The target is a peptidoglycan-binding protein from Streptomyces.

Target sequence: MLREGAGGPEVVELQERLRQLAVYPGPEDGRYDTDVRDAVARYQRTYGVAGDPVGVYGAPTRASLESRTQAP

Starting nanobody binder, numbered sequentially along the chain: QVQLQESGGGLVQAGGSLRLSCAASERSSIIISAGWYRQAPGKEREFVATINIEGNTDYADSVKGRFTISRDNAKNTVYLQMNSLKPEDTAVYYCAAGVWTSSGDGLYWGQGTQVTVSS

Backbone model:
């Protein structure tokens, strides 16, 4: 589970996958900031993801995002 | 090689309307998801609107009710209809899209189109 304040390689992968869908315009810098949180929320709303708090990258959101994006 | 080309920008009076277009150049490409972003002078780029392959949309709060994103898959084109424009909407507008193409899948950006809203 990743949320605002998280960092590291899993956040880089998240950012890279969100960029593949054009919902995140920022760098793949491994920092889960407000822009990443907002992008995760946009993904959740547009793809109908339930089971995670808004803007939090938990297991349901990860499973959904990984199913429609390519691994880095 | 895929290119995204924005068009439709210009100068308009407050309260007016503009329609931006973003077309993918390669006919065999498929726009999976797309969005519009904007950047005003001295500010960071901000989210405006997004649309996915199923046609589901999301908008920044500042543009809800005034802007509409849509897509025409036959033309490989994404649109942003901007109504009730305000001086605060003045920015360079960028199209971004996730595209599946024979030359490679990935994120592509347009070069931007200027929108200027005079009071």
């Amino acid at each position: 589970m990743l949320r605002e304040g998280a960092g590291g390689p899993e956040v880089v992968e998240l950012q890279e996958r969100l960029r593949q869908l054009a919902v995140y315009p920022g760098p793949e810098d491994g920092r889960y900031d407000t822009d990443v949180r907002d992008a995760v929320a946009r993904y959740q709303r547009t793809y109908g993801v339930a089971g995670d708090p808004v803007g939090v990258y938990g297991a349901p959101t990860r499973a959904s995002l990984e199913s429609r994006t390519q691994a880095p | 090689q895929v290119q995204l080309q924005e068009s439709g920008g210009g100068l308009v009076q407050a309260g007016g309307s503009l329609r931006l277009s973003c077309a993918a150049s390669e006919r065999s490409s498929i726009i999976i998801s797309a969005g519009w972003y904007r950047q005003a002078p001295g500010k960071e780029r901000e989210f405006v609107a997004t649309i996915n392959i199923e046609g589901n949309t999301d908008y920044a709060d500042s543009v809800k009710g005034r802007f509409t994103i849509s897509r025409d898959n036959a033309k490989n084109t994404v649109y942003l209809q901007m109504n009730s424009l305000k001086p605060e909407d003045t920015a360079v507008y960028y199209c971004a899209a996730g595209v599946w193409t024979s030359s490679g899948d990935g994120l592509y950006w347009g070069q931007g189109t200027q929108v200027t809203v005079s009071s």

Every structure here is computed rather than measured, so each effect on binding is a prediction.

## Variant 1: D58->K

D58->K in the binder greatly weakens predicted binding to the target. In the starting design, D58 in CDR2 forms a salt bridge with target R45. Lysine puts a positive charge opposite that arginine, and the binder no longer docks in a reliable position. Losing the charge pair is the likely cause, perhaps compounded by repulsion. The starting design remains the baseline.

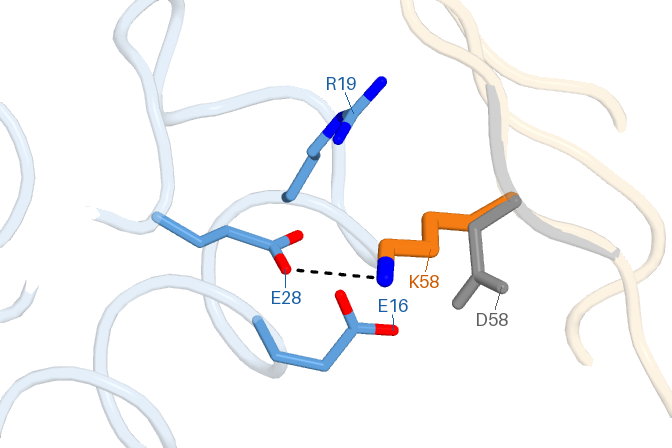
D58->K with target E16, R19 and E28, the old binder overlaid on the new pose, showing the old side chain in gray, the new one in orange and target residues in blue. The close-ups each come from a single predicted structure, whose polar contacts are dashed; a bond that most other predictions lack is treated as absent in the text.

## Variant 2: A97->W

Applied to this binder, A97->W is predicted to be roughly neutral for binding. A97 in CDR3 only grazes target A22, and the much larger tryptophan does no more. Binder I32 picks up a contact with target L21, but without evident benefit, so the baseline keeps alanine.

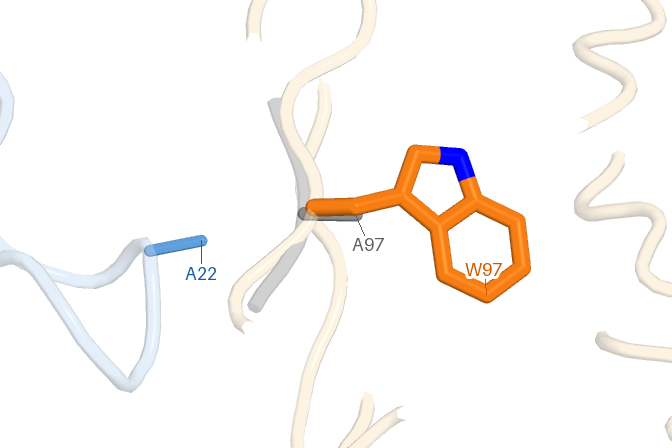
A97->W beside target A22.

## Variant 3: T50->A

For binding to the target, T50->A is expected to be detrimental. T50 in CDR2 lightly contacts target V23, R42 and T46, whereas alanine just reaches R42 alone. The shorter side chain probably leaves a gap between the two surfaces. The change is dropped.

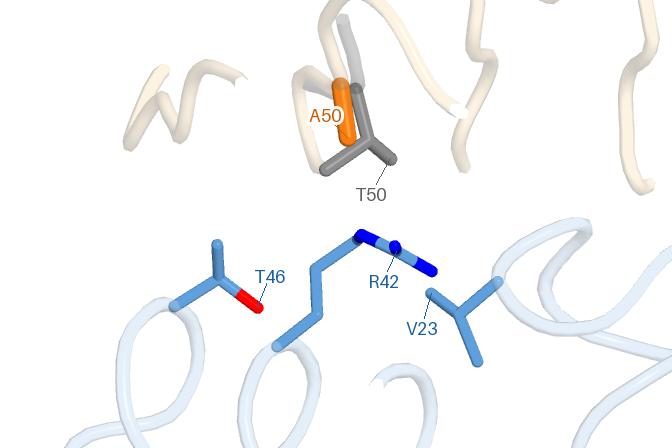
T50->A with target V23, R42 and T46.

## Variant 4: G35->E

Once G35->E is made, the binder is predicted to grip the target far more loosely than the baseline does. G35 in CDR1 lies just within reach of target loop residue A22. With glutamate there, no dependable complex forms in the model, which suggests too little room for a side chain, a cost for burying charge, or both. Glycine stays.

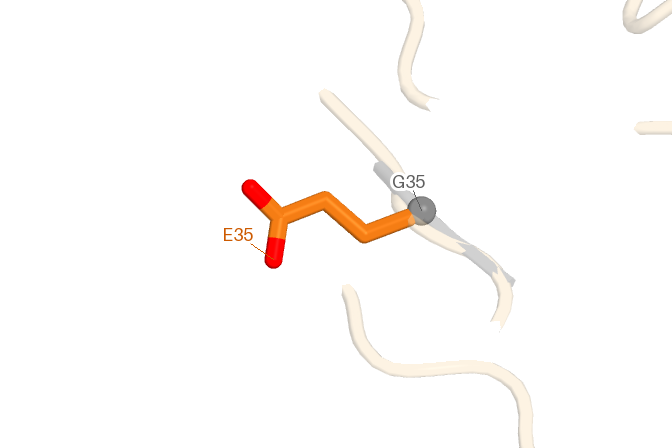
G35->E, with the old binder overlaid on the new pose.

## Variant 5: G35->W

Relative to the baseline, G35->W is predicted to bind far worse. Glycine's light contact with target A22 gives way to an uncertain placement of the whole binder. Tryptophan is uncharged, so crowding is a better shared explanation than charge for this result and the glutamate one. The baseline is unchanged.

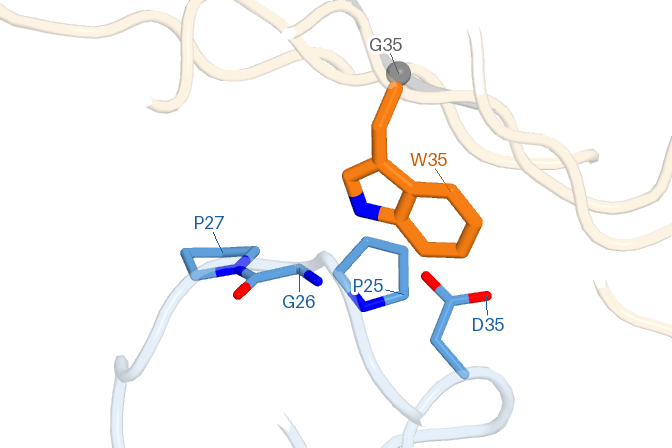
G35->W with target P25, G26, P27 and D35, the old binder overlaid on the new pose.

## Variant 6: S33->V

S33->V in the binder sharply weakens modelled binding. S33 in CDR1 rests against target L21 and hydrogen bonds to its backbone. Valine removes the hydroxyl and adds a branch close to the main chain, and the binder finds no convincing fit. This variant alone cannot separate the lost bond from the added bulk. It is set aside.

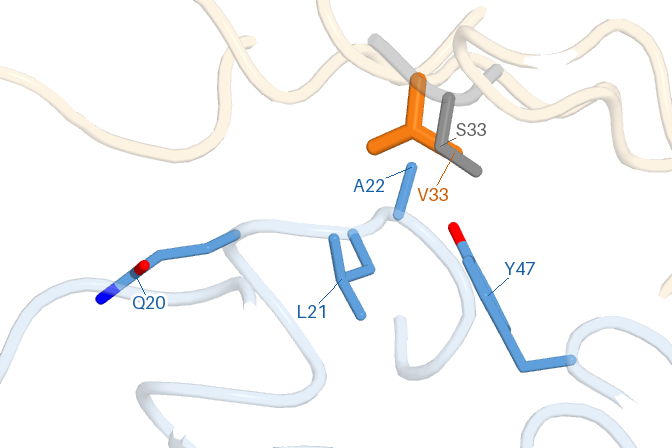
S33->V with target Q20, L21, A22 and Y47.

## Variant 7: G35->D

Applied to this binder, G35->D is predicted to be strongly detrimental to binding. Aspartate is shorter than glutamate, yet it too leaves the docking unresolved, where glycine sits close to target A22. Even a modest side chain appears to obstruct that approach, and G35 is retained.

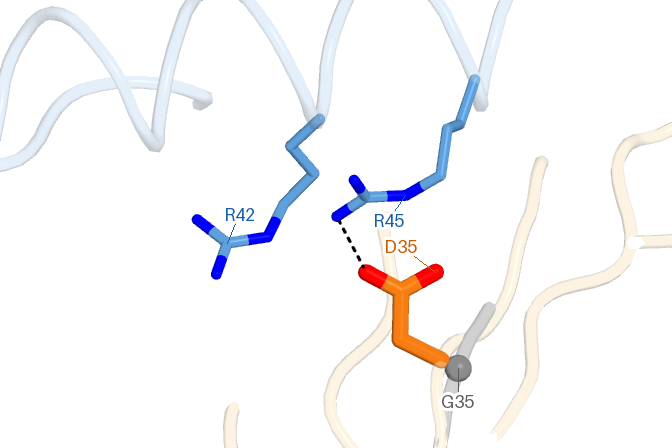
G35->D with target R42 and R45, the old binder overlaid on the new pose.

## Variant 8: S33->A

For binding to the target, S33->A is computed to be beneficial. Alanine still sits against target L21 but gives up the hydrogen bond to its backbone. In CDR2, binder N52 gains packing against target T46, while binder N56 loses its bond to the T46 backbone.

The hydroxyl thus seems dispensable, which points to bulk as the trouble with valine. A small nonpolar group may simply suit the neighbouring leucine. S33->A enters the baseline.

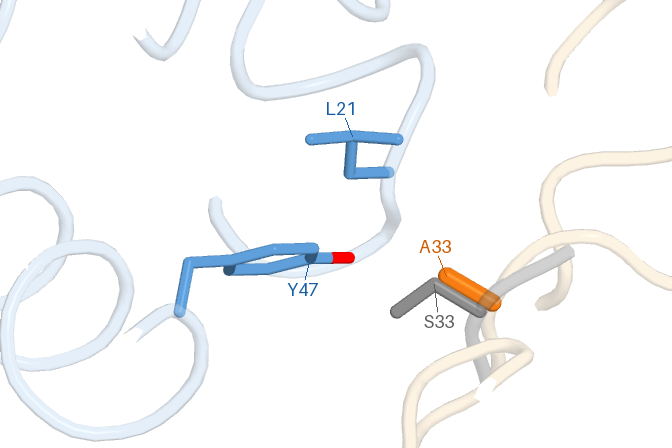
S33->A with target L21 and Y47.

## Variant 9: D58->A

Once D58->A is made, the binder is expected to hold the target far more loosely than the baseline does. Binder D58 leans on target R42 and pairs with R45, and with alanine the bound arrangement becomes unreliable. Since removing the charge is very costly, just as reversing it is, the salt bridge probably anchors the interface. D58 stays.

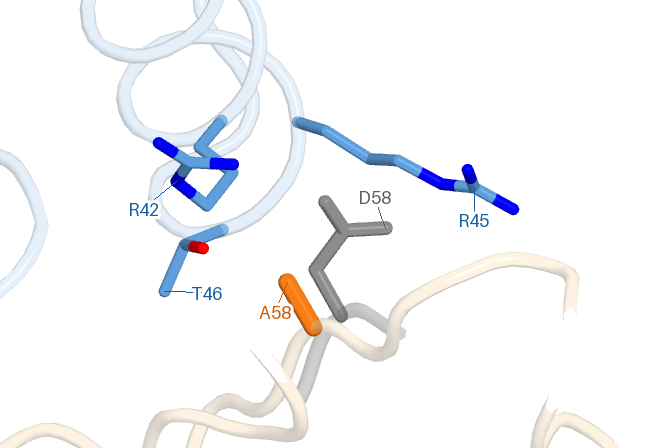
D58->A with target R42, R45 and T46.

## Variant 10: G35->Y

Relative to the baseline, G35->Y is expected to bind much worse. Glycine brushes target A22, while tyrosine leaves the binder without a well-defined position. Acidic and aromatic replacements fare alike, consistent with a spot where the target loop needs the space that glycine leaves open. The change is not kept.

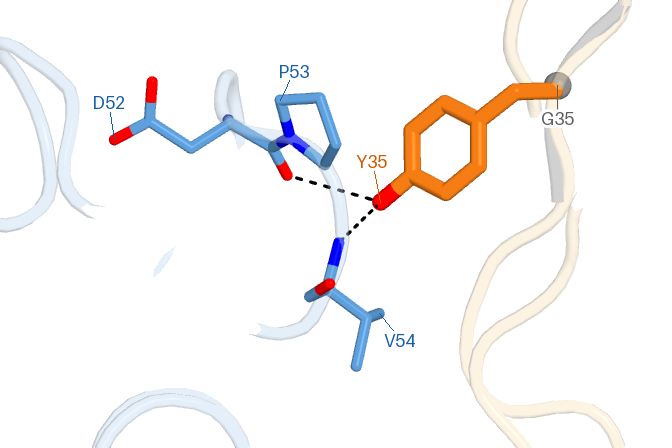
G35->Y with target D52, P53 and V54, the old binder overlaid on the new pose.

## Variant 11: T50->V

T50->V in the binder strengthens predicted binding. In this baseline, threonine lies against target R42, and valine keeps that contact while also engaging target V23. The two side chains have nearly the same shape, with a methyl in place of the hydroxyl. Together with the alanine result, this suggests a space best filled by a compact nonpolar group. T50->V joins S33->A in the baseline.

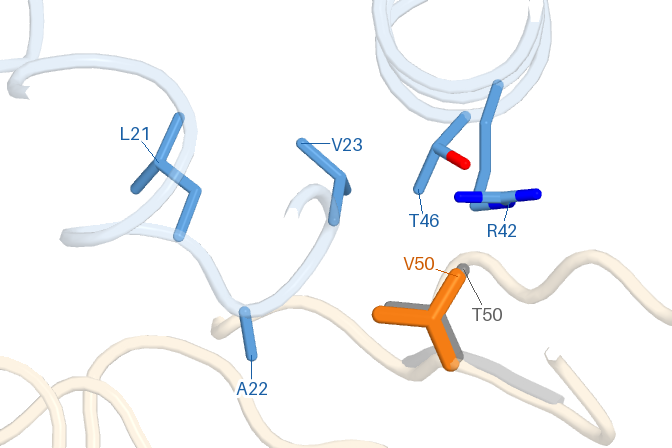
T50->V with target L21, A22, V23, R42 and T46.

## Variant 12: N56->D

Applied to this binder, N56->D is predicted to make little difference to binding. Asparagine and aspartate both rest on target T46 from this CDR2 position, and the new charge gains no salt bridge. Binder N52 loses its hydrogen bond to the T46 backbone, with no clear net cost. The baseline keeps N56.

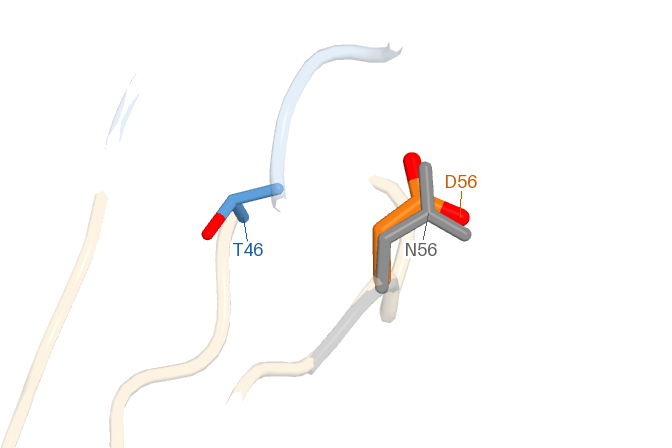
N56->D beside target T46.

## Variant 13: L107->V

For binding to the target, L107->V is computed to be about neutral. L107 in CDR3 contacts target R19 and A22. Valine keeps R19 and trades A22 for Q20, while binder D58 loses its packing against target R45. Either aliphatic side chain seems to serve here, and leucine stays.

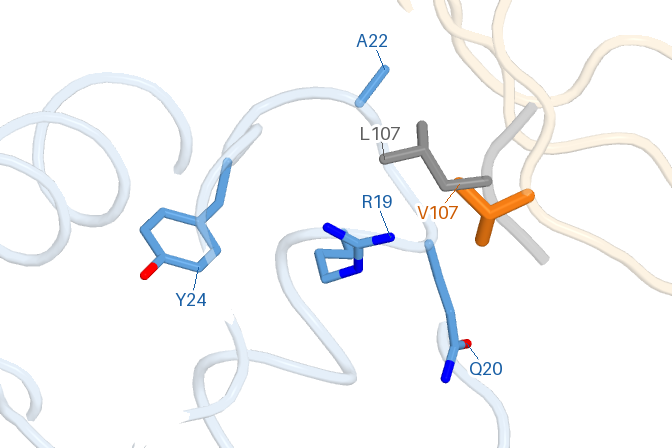
L107->V with target R19, Q20, A22 and Y24.

## Variant 14: D105->I

Once D105->I is made, the binder is predicted to grip the target more tightly than the baseline does. D105 in CDR3, hydrogen bonded to target Q70 in the starting design, only skims it in this baseline. Isoleucine fits against both Q20 and Q70 of the target and makes a backbone hydrogen bond to Q70.

Glutamine has methylene groups beneath its polar tip, which may offer a branched hydrophobic residue a useful surface. D105->I is carried forward with S33->A/T50->V.

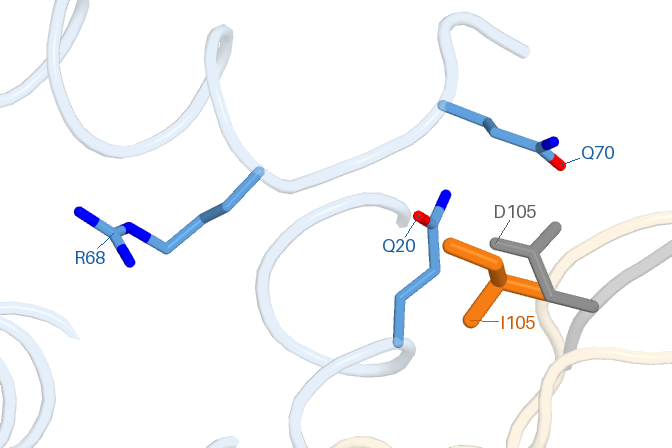
D105->I with target Q20, R68 and Q70.

## Variant 15: N52->R

Relative to the baseline, N52->R binds far worse in the model. N52 in CDR2 nestles against target helix residues T46 and Y47, and with arginine no trustworthy docking emerges. The long side chain may not fit, or its charge may be unwelcome near target R42 and R45. N52 is retained.

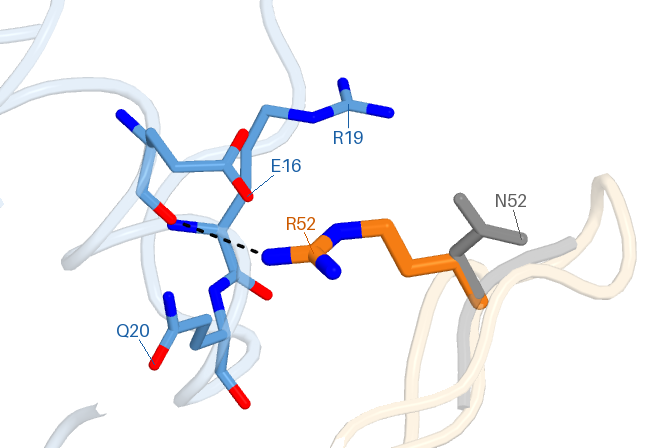
N52->R with target E16, R19 and Q20, the old binder overlaid on the new pose.

## Variant 16: G98->L

G98->L in the binder severely weakens computed binding. G98 in CDR3 makes only glancing contact with target Q20 and A22, yet leucine leaves the binder's placement in doubt. It may crowd the target or disturb a loop shape that depends on glycine. The change is dropped.

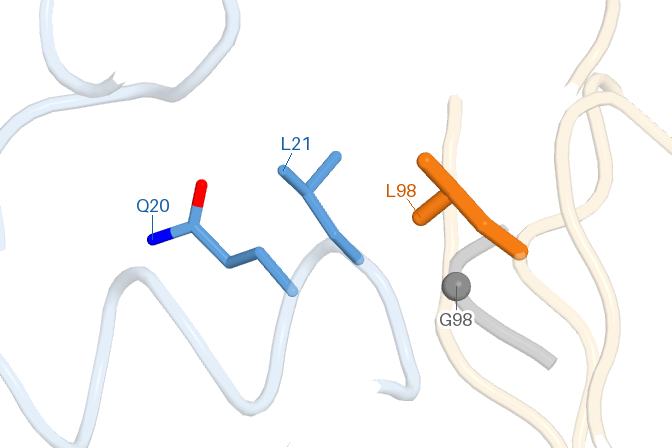
G98->L with target Q20 and L21.

## Variant 17: I105->Y

Applied to this binder, I105->Y is predicted to be detrimental to binding. Tyrosine keeps the CDR3 contact with target Q20 and adds a hydrogen bond to its backbone, but loses isoleucine's packing and backbone bond with target Q70. Binder W100 now meets Q70, and binder V50 regains contact with target V23. These gains apparently do not replace one residue engaging both glutamines, and I105 stays.

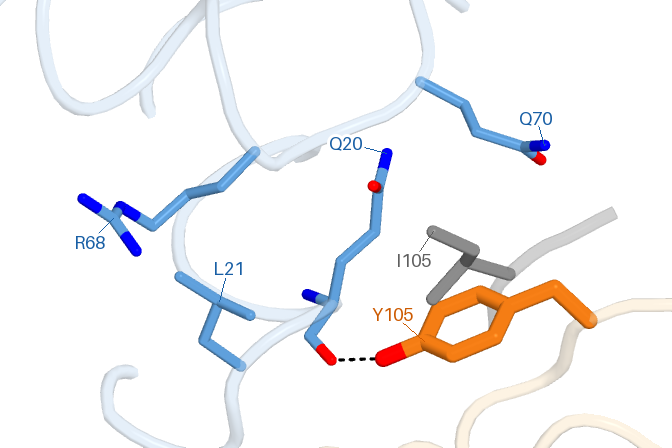
I105->Y with target Q20, L21, R68 and Q70.

## Variant 18: A33->F

For binding to the target, A33->F is expected to be highly detrimental. Alanine in CDR1 contacts target L21, while phenylalanine also reaches V23, T46 and Y47. Binder N52 loses its packing against T46, and binder N56 recovers its bond to the T46 backbone.

The broader contact does not explain the result. The ring may be wedged into a space better suited to a small residue, which would agree with the valine result. A33 is kept.

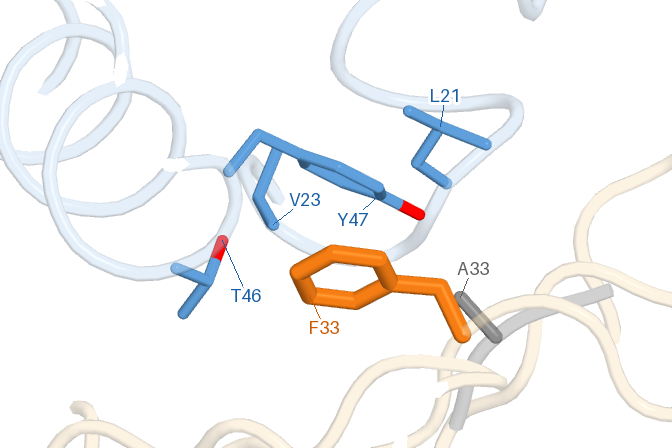
A33->F with target L21, V23, T46 and Y47.

## What this target wants from a binder

The best design in the series carries S33->A/T50->V/D105->I. It is predicted to bind far better than the starting design, and its interface is modelled with confidence.

Final sequence: QVQLQESGGGLVQAGGSLRLSCAASERSSIIIAAGWYRQAPGKEREFVAVINIEGNTDYADSVKGRFTISRDNAKNTVYLQMNSLKPEDTAVYYCAAGVWTSSGIGLYWGQGTQVTVSS

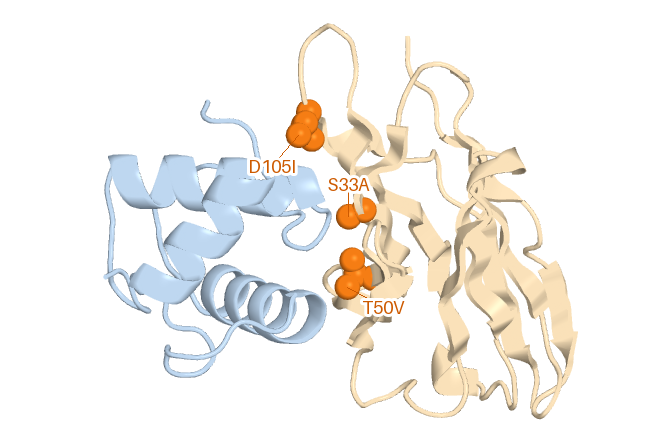
The whole final complex, with the target in pale blue, the binder in pale orange and the side chains of S33->A/T50->V/D105->I as orange spheres.

Along the target helix bearing R42, R45, T46 and Y47, the predictions favor aspartate at binder position 58 to pair with R45, valine at 50 against R42, and asparagine over arginine at 52. Binder position 56 accepts either asparagine or aspartate.

Around target Q20, L21 and A22, they favor very small binder residues: alanine at 33 and glycine at 35 and 98. Further along CDR3, aliphatic side chains do well, with isoleucine at 105 spanning target Q20 and Q70, and leucine or valine at 107 against target R19.

The binder's framework also takes part. Its Y37 hydrogen bonds to the backbone of target A22 and V23, its Y37 and W109 lie against target P25, and its F47 meets target R42. No variant changes these aromatics, so their importance is untested.

The predictions argue against removing or reversing the charge at binder position 58, adding bulk at 33, 35 or 98, shrinking 50 to alanine, or placing tyrosine at 105. They favor a close fit over extra contacts, and they suggest caution with interface glycines, however little those seem to touch.